Scientist: The target is ribosome maturation factor RimM from Nitrosospira multiformis.

Target sequence: MVIMGRVAGPYAVAGWIKVFPYTEYVDGLLDYPDWWLGSEGGKWHKFKVIEGEVHGSVLLASLEQCADRDAAARLKGLKIAIPRRLLPALPESGEEGYYWSDLIGLAVINLQGEVLGKVAGLLETGANDVLQVQNPEETERLIPFIDQVIIKVDLAAGRITVDWGLDY

Starting minibinder: SNPYLDMLEEKLRERGLLDEFYNEPDKIDPEKVAEVFKEFMEENGLTIEDMIDIMKDIEFKSREQQIHLNILLSKVLKILRKNQ

Computed backbone of the complex, before any changes:
Amino acid sequence: MVIMGRVAGPYAVAGWIKVFPYTEYVDGLLDYPDWWLGSEGGKWHKFKVIEGEVHGSVLLASLEQCADRDAAARLKGLKIAIPRRLLPALPESGEEGYYWSDLIGLAVINLQGEVLGKVAGLLETGANDVLQVQNPEETERLIPFIDQVIIKVDLAAGRITVDWGLDY
Amino acid sequence: SNPYLDMLEEKLRERGLLDEFYNEPDKIDPEKVAEVFKEFMEENGLTIEDMIDIMKDIEFKSREQQIHLNILLSKVLKILRKNQ
């Protein structure tokens, strides 16, 4: 399972949900007629997508099994996943972006060969995404995911090389 | 440009924060910025997701500004989500 977004909560009308997508391509989730909702490490429950639309940087969706606001409210905070076998491969060049789930757990190494930690998550700021990089001995580092900072994303090697000093 | 960005910038200016927000984002107090963002959101009926969309229109003048402003925005959004 590849996590591709989360349910933010109910949206205004009967049973619609607001979805935060975890990809740069906001409507990519709408290409999939079924979404798997659940918690990471828990069981996934399949929901049929009846319809959806893009609203700014988020998705609005109607699911067959989610008919009213109370049902939609119960889905708040659940992750939305697609089986990996159904997803297209993204170019390794990164030209079309990366799935956020593919970045989680990668080792982050600077140009000096120093290991800064592992990707624990990403934060969307609107301007750019920011890597949350954690190691067992330190607090979290916030590293902007921008071309001038991110030197190489090597999914096969399980590492990201960054131009980032230990002092910031 | 996004008209909400212009309006947000004016609110930051009225609170004396606009210059620091763009020119010294590594020194500004994220709690003060979060207070402005929260008030702006309430006045305009905006969600955190709307604020993220507004911030997409920011144009950076330097690599240093881009780095520090993104870190500031990350901290501000964390504050807003904690209080949501």

Colleague: All the structures, and every rise or fall in binding, are computed predictions that have not been checked by measurement.

Scientist: What does E49Q/I52Y do to the starting binder?

Colleague: Computed binding goes down. Both positions lie in the binder's fourth helix, where E49 grazes target F20 and I52 rests against target E124 and T125. Tyrosine may be too bulky beside that loop, but the candidate has no reliable bound structure, and the two effects can't be separated. The starting design remains our template.

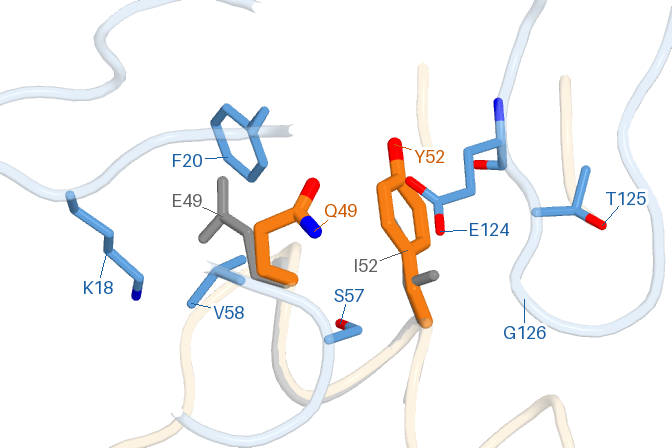
E49Q/I52Y is overlaid on the template's pose, with old side chains gray, new ones orange and target residues, including F20, E124 and T125, blue. Throughout, dashed lines are the polar contacts of just the one model drawn; some don't hold up in repeat predictions, and the text doesn't count them.

Scientist: How about I71D/K78H, in the fifth helix?

Colleague: The modelled interaction gets weaker. Binder I71 sits against target P144 and W164, while binder K78 touches target L123 and forms a salt bridge with E140. The new placement is uncertain, but aspartate would bring charge into a nonpolar patch, and the shorter, mostly neutral histidine would probably lose the salt bridge.

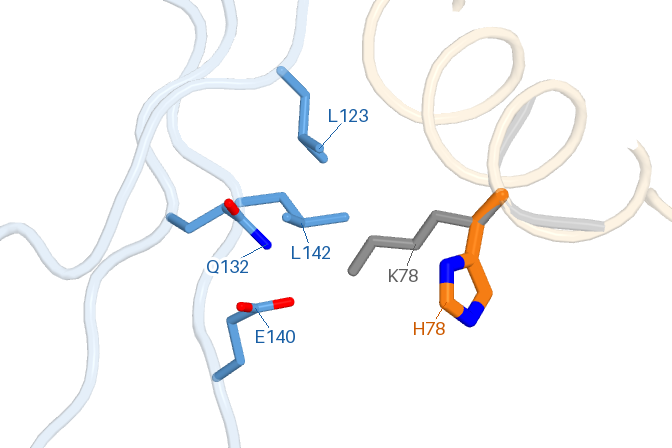
K78H is overlaid on the template's pose beside target L123, Q132, E140 and L142.

Scientist: And two tyrosines, M55Y/R81Y?

Colleague: They lower computed binding. Binder M55 lies against target G126, whereas binder R81 has no consistent partner. Glycine leaves the loop's backbone exposed, and flexible methionine may fit over it better than a rigid ring does. Without a dependable model of this complex, that is only an inference.

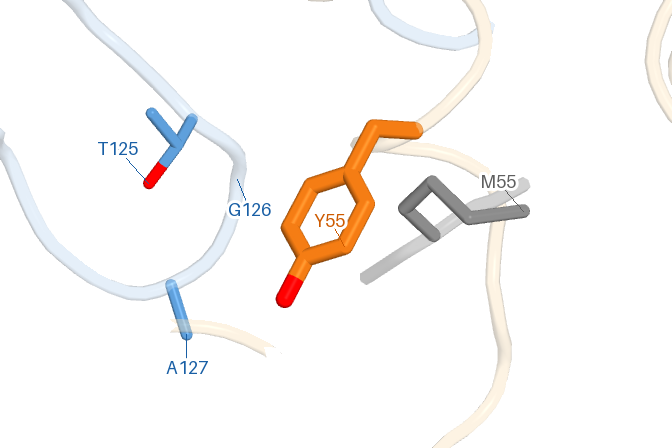
M55Y is shown with target T125, G126 and A127.

Scientist: What happens with the charge reversal E49R?

Colleague: Computed binding falls. The binder's glutamate only brushes target F20, and the arginine version can't be placed with confidence, so the contacts don't explain the loss.

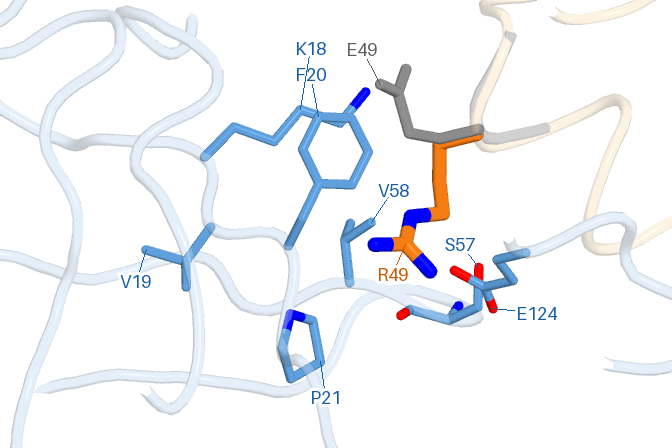
E49R is superimposed on the template's pose near target K18, F20 and E124.

Scientist: What about V36P/K56D?

Colleague: The modelled interaction weakens, and no clear binding arrangement emerges. Binder V36 has no regular contact with the target, but proline could disrupt the third helix, where it sits. Binder K56 leans on target G126, and an aspartate there might be repelled by target E124. Either mutation could be responsible.

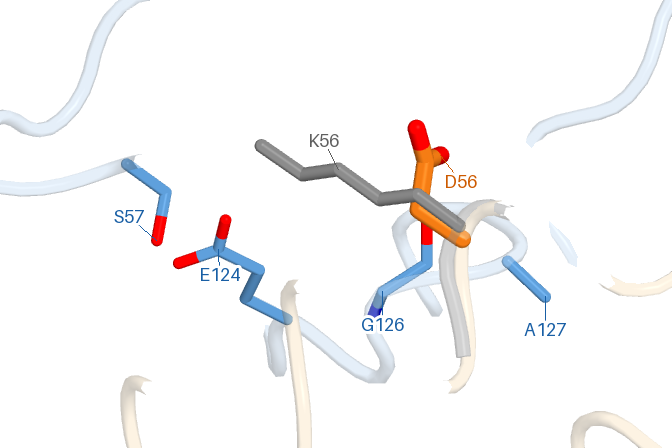
K56D is overlaid on the template's pose with target S57, E124, G126 and A127.

Scientist: What does S74A do?

Colleague: Computed binding goes up sharply. In the binder's fifth helix, S74 only skims target L123, T125, V130 and L142, whereas alanine settles against V130. That patch is mostly hydrophobic, so the likely benefit is no longer burying a hydroxyl without a good partner.

Elsewhere, binder E49 meets target G77, and binder K56 gains a salt bridge to target E124, though it also nears the like charge of target R6. Binder N70 loses its contact with target P144. This candidate becomes the template.

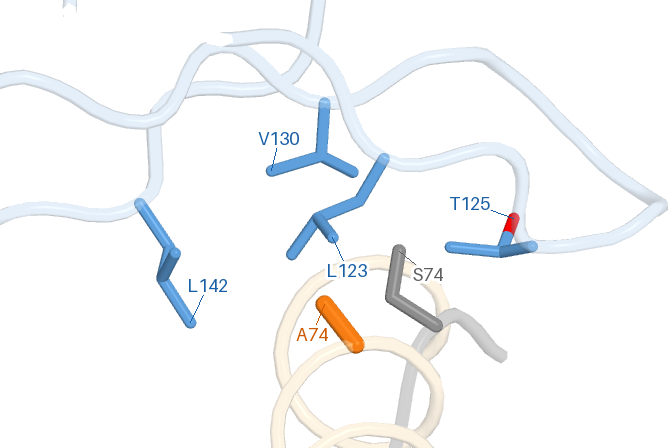
S74A is shown among target L123, T125, V130 and L142.

Scientist: On that template, how does N70L/A74M fare?

Colleague: The modelled interaction gets much weaker. Binder N70 hydrogen-bonds to target T125 and N128, including the backbone of N128, and a leucine side chain can make none of those bonds. Methionine may also overfill the space where binder A74 meets target V130. Both explanations are plausible, but there is no trustworthy structure to inspect.

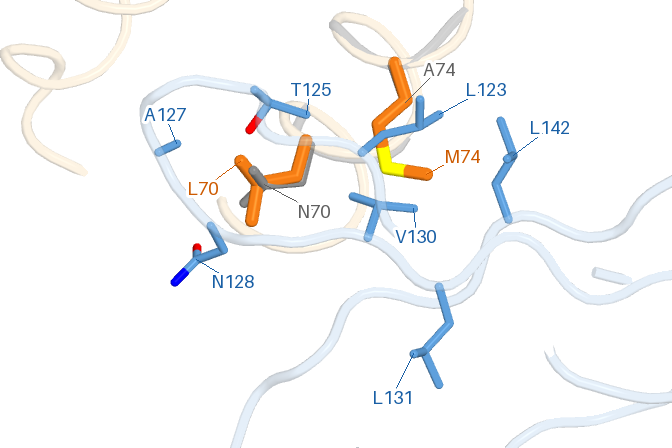
N70L/A74M is laid over the template's pose near target L123, T125, N128 and V130.

Scientist: And L77F/K78R?

Colleague: Computed binding rises, so both mutations join the template. Binder F77 lies on target T125, as leucine does. Binder R78 keeps the salt bridge to target E140 but gives up target L123, which binder A74 now touches. A broader ring or arginine's more distributed charge may help, though neither is tested alone. The gain comes despite lost contacts between binder E49, K56 and I67 and target G77, E124 and I146, respectively.

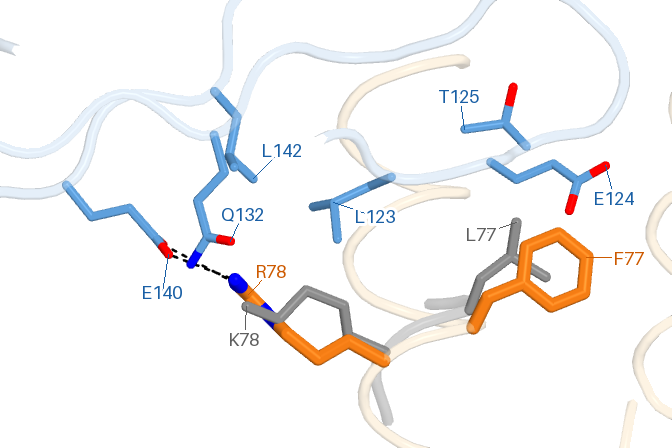
L77F/K78R is shown with target L123, T125 and E140.

Scientist: What does a proline do, in R63P?

Colleague: Computed binding stays about level, and the template keeps its arginine. Either side chain rests against target Q148. Binder position 63 is near the start of the fifth helix, where proline is generally easier to accommodate than in the middle.

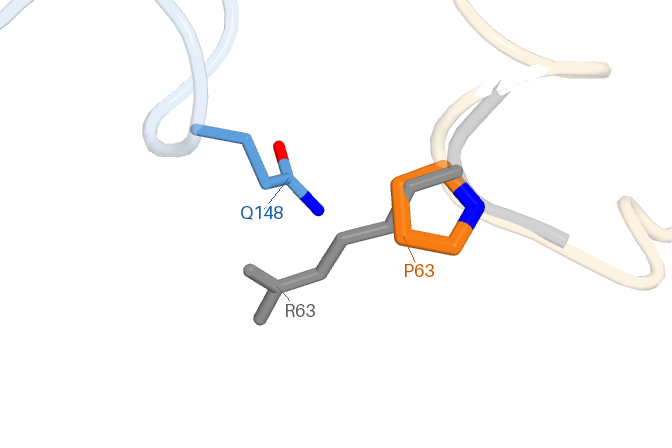
R63P is shown beside target Q148, with the old binder overlaid on the new pose.

Scientist: How about K56Y/R63E?

Colleague: That pair weakens the modelled interaction. In the current template, binder K56 touches target F20, S57 and G126 and hydrogen-bonds to the backbone of S57. Tyrosine keeps S57 and G126 and adds target V58, but loses F20 and the hydrogen bond. Binder E63 still meets target Q148. The lost bond may matter, as may the shift toward negative charge.

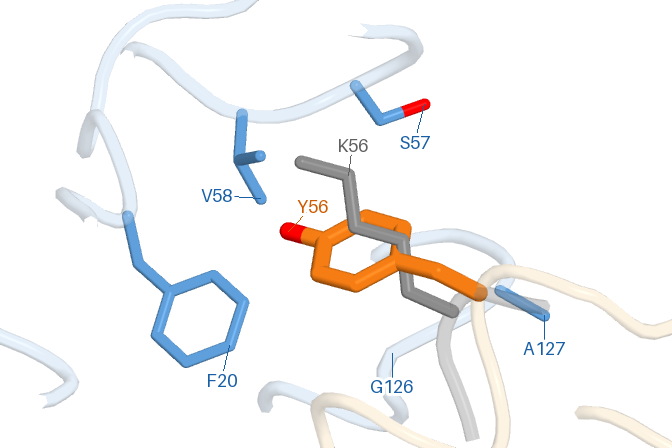
K56Y is shown with target F20, S57, V58 and G126.

Scientist: And the same tyrosine in K56Y/R78W?

Colleague: Computed binding drops steeply, with no convincing bound arrangement. Besides altering the binder's contacts around target S57, this removes the charge that pairs binder R78 with target E140. The drop is larger than with K56Y/R63E, which suggests tryptophan suits position 78 poorly, although R78W is never tested by itself.

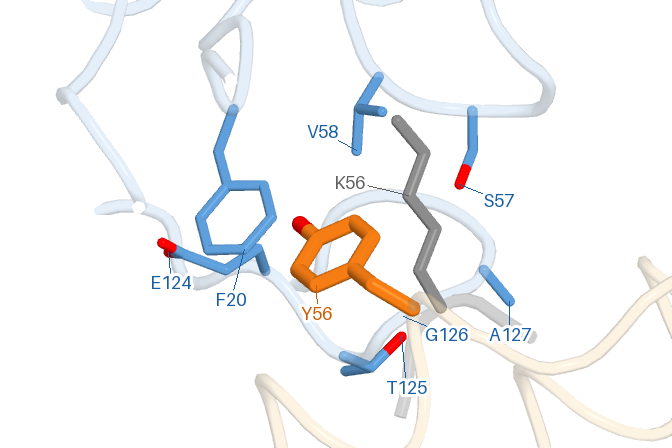
K56Y appears near target F20, S57, E124 and G126.

Scientist: What about T47Q, in a binder loop?

Colleague: The modelled interaction is essentially unchanged. Threonine hardly reaches target K76, while the longer glutamine lies against it. That added contact brings no clear predicted benefit, so the template retains T47.

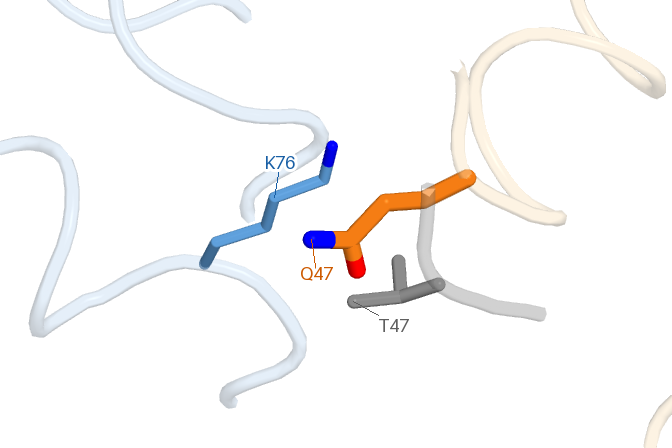
T47Q is shown next to target K76.

Scientist: What comes of D50S/F77V?

Colleague: Computed binding goes down. Binder D50 forms a salt bridge with target K76, whereas serine finds no lasting partner. At binder position 77, valine loses the ring's contact with target T125 and only grazes E124. Binder I52 picks up target T125, but apparently that doesn't compensate for what the pair removes.

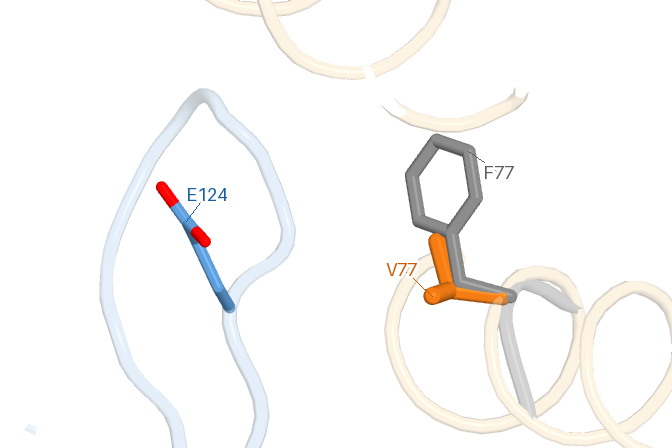
F77V is shown near target E124, with the old binder superimposed on the new pose.

Scientist: How does A74Q fare?

Colleague: The modelled interaction becomes far weaker. Binder A74 nestles against target L123 and V130, and the glutamine candidate has no credible bound structure. As this is a single mutation, the loss belongs to position 74. Glutamine is probably too long and too polar for that tight hydrophobic spot, a reading that also fits the serine and methionine results.

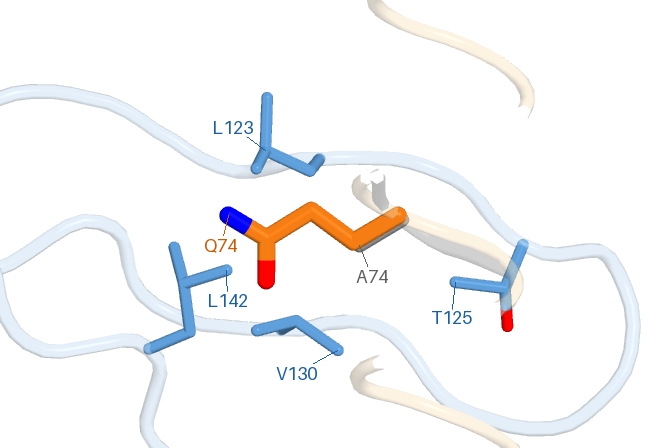
A74Q is overlaid on the template's pose among target L123, T125, V130 and L142.

Scientist: And I67V?

Colleague: There is little change in computed binding. Binder I67 touches target V149 and W164, while valine touches P144 and W164. Both side chains are branched and hydrophobic, and both keep the tryptophan contact, which may be why they fare alike. I67 stays in the template.

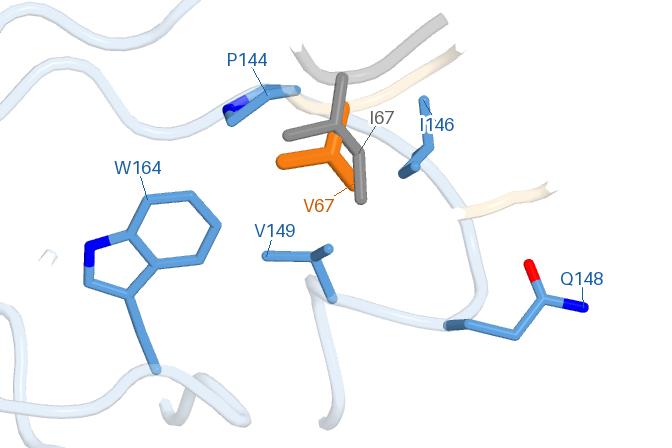
I67V is shown with target P144, V149 and W164.

Scientist: What about two histidines, Q66H/N70H?

Colleague: Computed binding declines. Binder Q66 hydrogen-bonds to target N128 and rests on I146; histidine keeps I146 but bonds to target Q148 instead. Binder H70 touches target N128 and P144 but lacks asparagine's hydrogen bonds to T125 and N128. New links form from binder R63 to target Q148 and D163, and from binder E64 to target Y168, yet they seem not to make up for the bonds lost at that target loop.

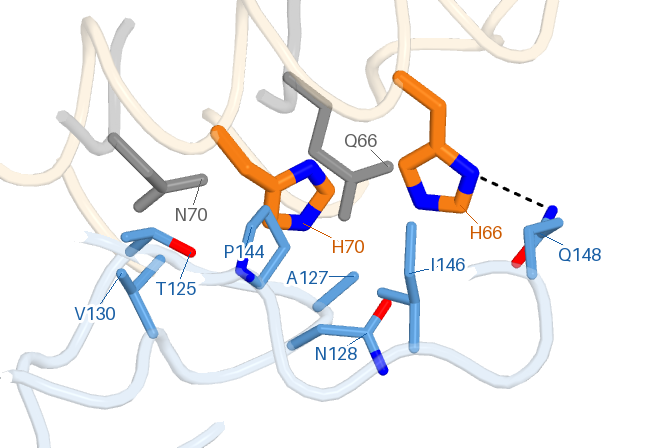
Q66H/N70H is shown with target T125, N128, P144, I146 and Q148.

Scientist: What does R63K do?

Colleague: The modelled interaction holds about steady. Lysine lies against target Q148 just as the binder's arginine does, and both are long and positively charged. The template stays as it is.

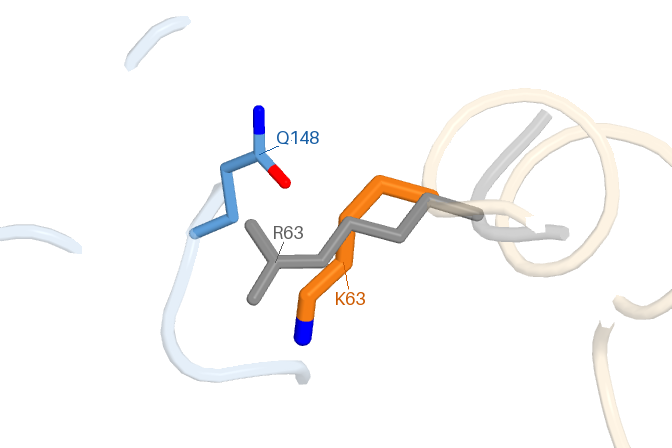
R63K is shown beside target Q148.

Scientist: And I52K/R63F?

Colleague: The modelled interaction gets stronger, and both mutations are carried forward. In the template, binder I52 touches only target E124. Lysine lies along target E124, T125 and G126 and adds a salt bridge to E124. Binder F63 keeps target Q148 and also reaches the hydrophobic V149. Meanwhile, binder K56 loses target F20, and binder I67 loses target V149. The charge pair, the ring's added contact or both could account for the gain.

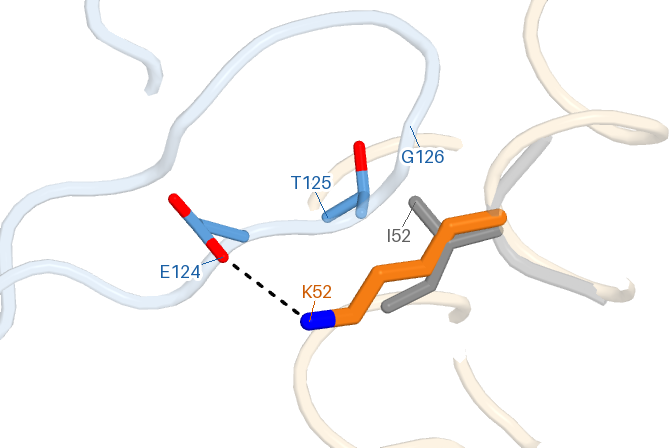
I52K is shown with target E124, T125 and G126, with the old binder overlaid on the new pose.

Scientist: Which candidate comes out best overall?

Colleague: The one carrying I52K/R63F/S74A/L77F/K78R. Its computed binding is far above that of the starting design, and its interface is predicted with confidence.

Final minibinder: SNPYLDMLEEKLRERGLLDEFYNEPDKIDPEKVAEVFKEFMEENGLTIEDMKDIMKDIEFKSFEQQIHLNILLAKVFRILRKNQ

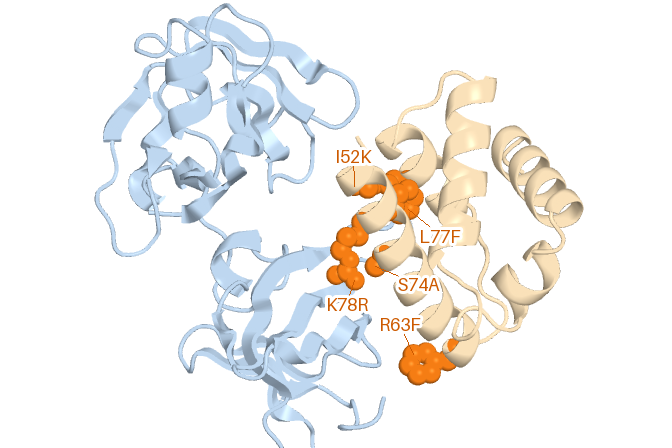
The whole final complex is shown with the target pale blue, the binder pale orange and the side chains that differ from the start as orange spheres.

Scientist: So what does this target want from a binder?

Colleague: The predictions favor a helix that lays nonpolar side chains along the target's hydrophobic patch. The clearest preference is for a small one, alanine, at binder position 74, against target L123 and V130. Branched hydrophobic residues at binder positions 67 and 71 cover target P144 and W164.

The target loop from E124 to N128 calls for both hydrogen bonds and close packing. Binder Q66 and N70 supply the bonds through their amides, while binder M55, K56, F60, L73 and F77 lie against the loop. The favored design also sets positive charges opposite two target glutamates, binder K52 at E124 and binder R78 at E140, though each arrives alongside another mutation. Binder position 63 is tolerant, accepting arginine, lysine, proline or phenylalanine.

The predictions argue most directly against a polar or long side chain at binder position 74 and against arginine at 49. With less certainty, because the mutations come in pairs, they also discourage charge at 71, replacing the amides at 66 and 70, tyrosine at 52, 55 or 56, shrinking 77, and removing the charge at 50 or 78.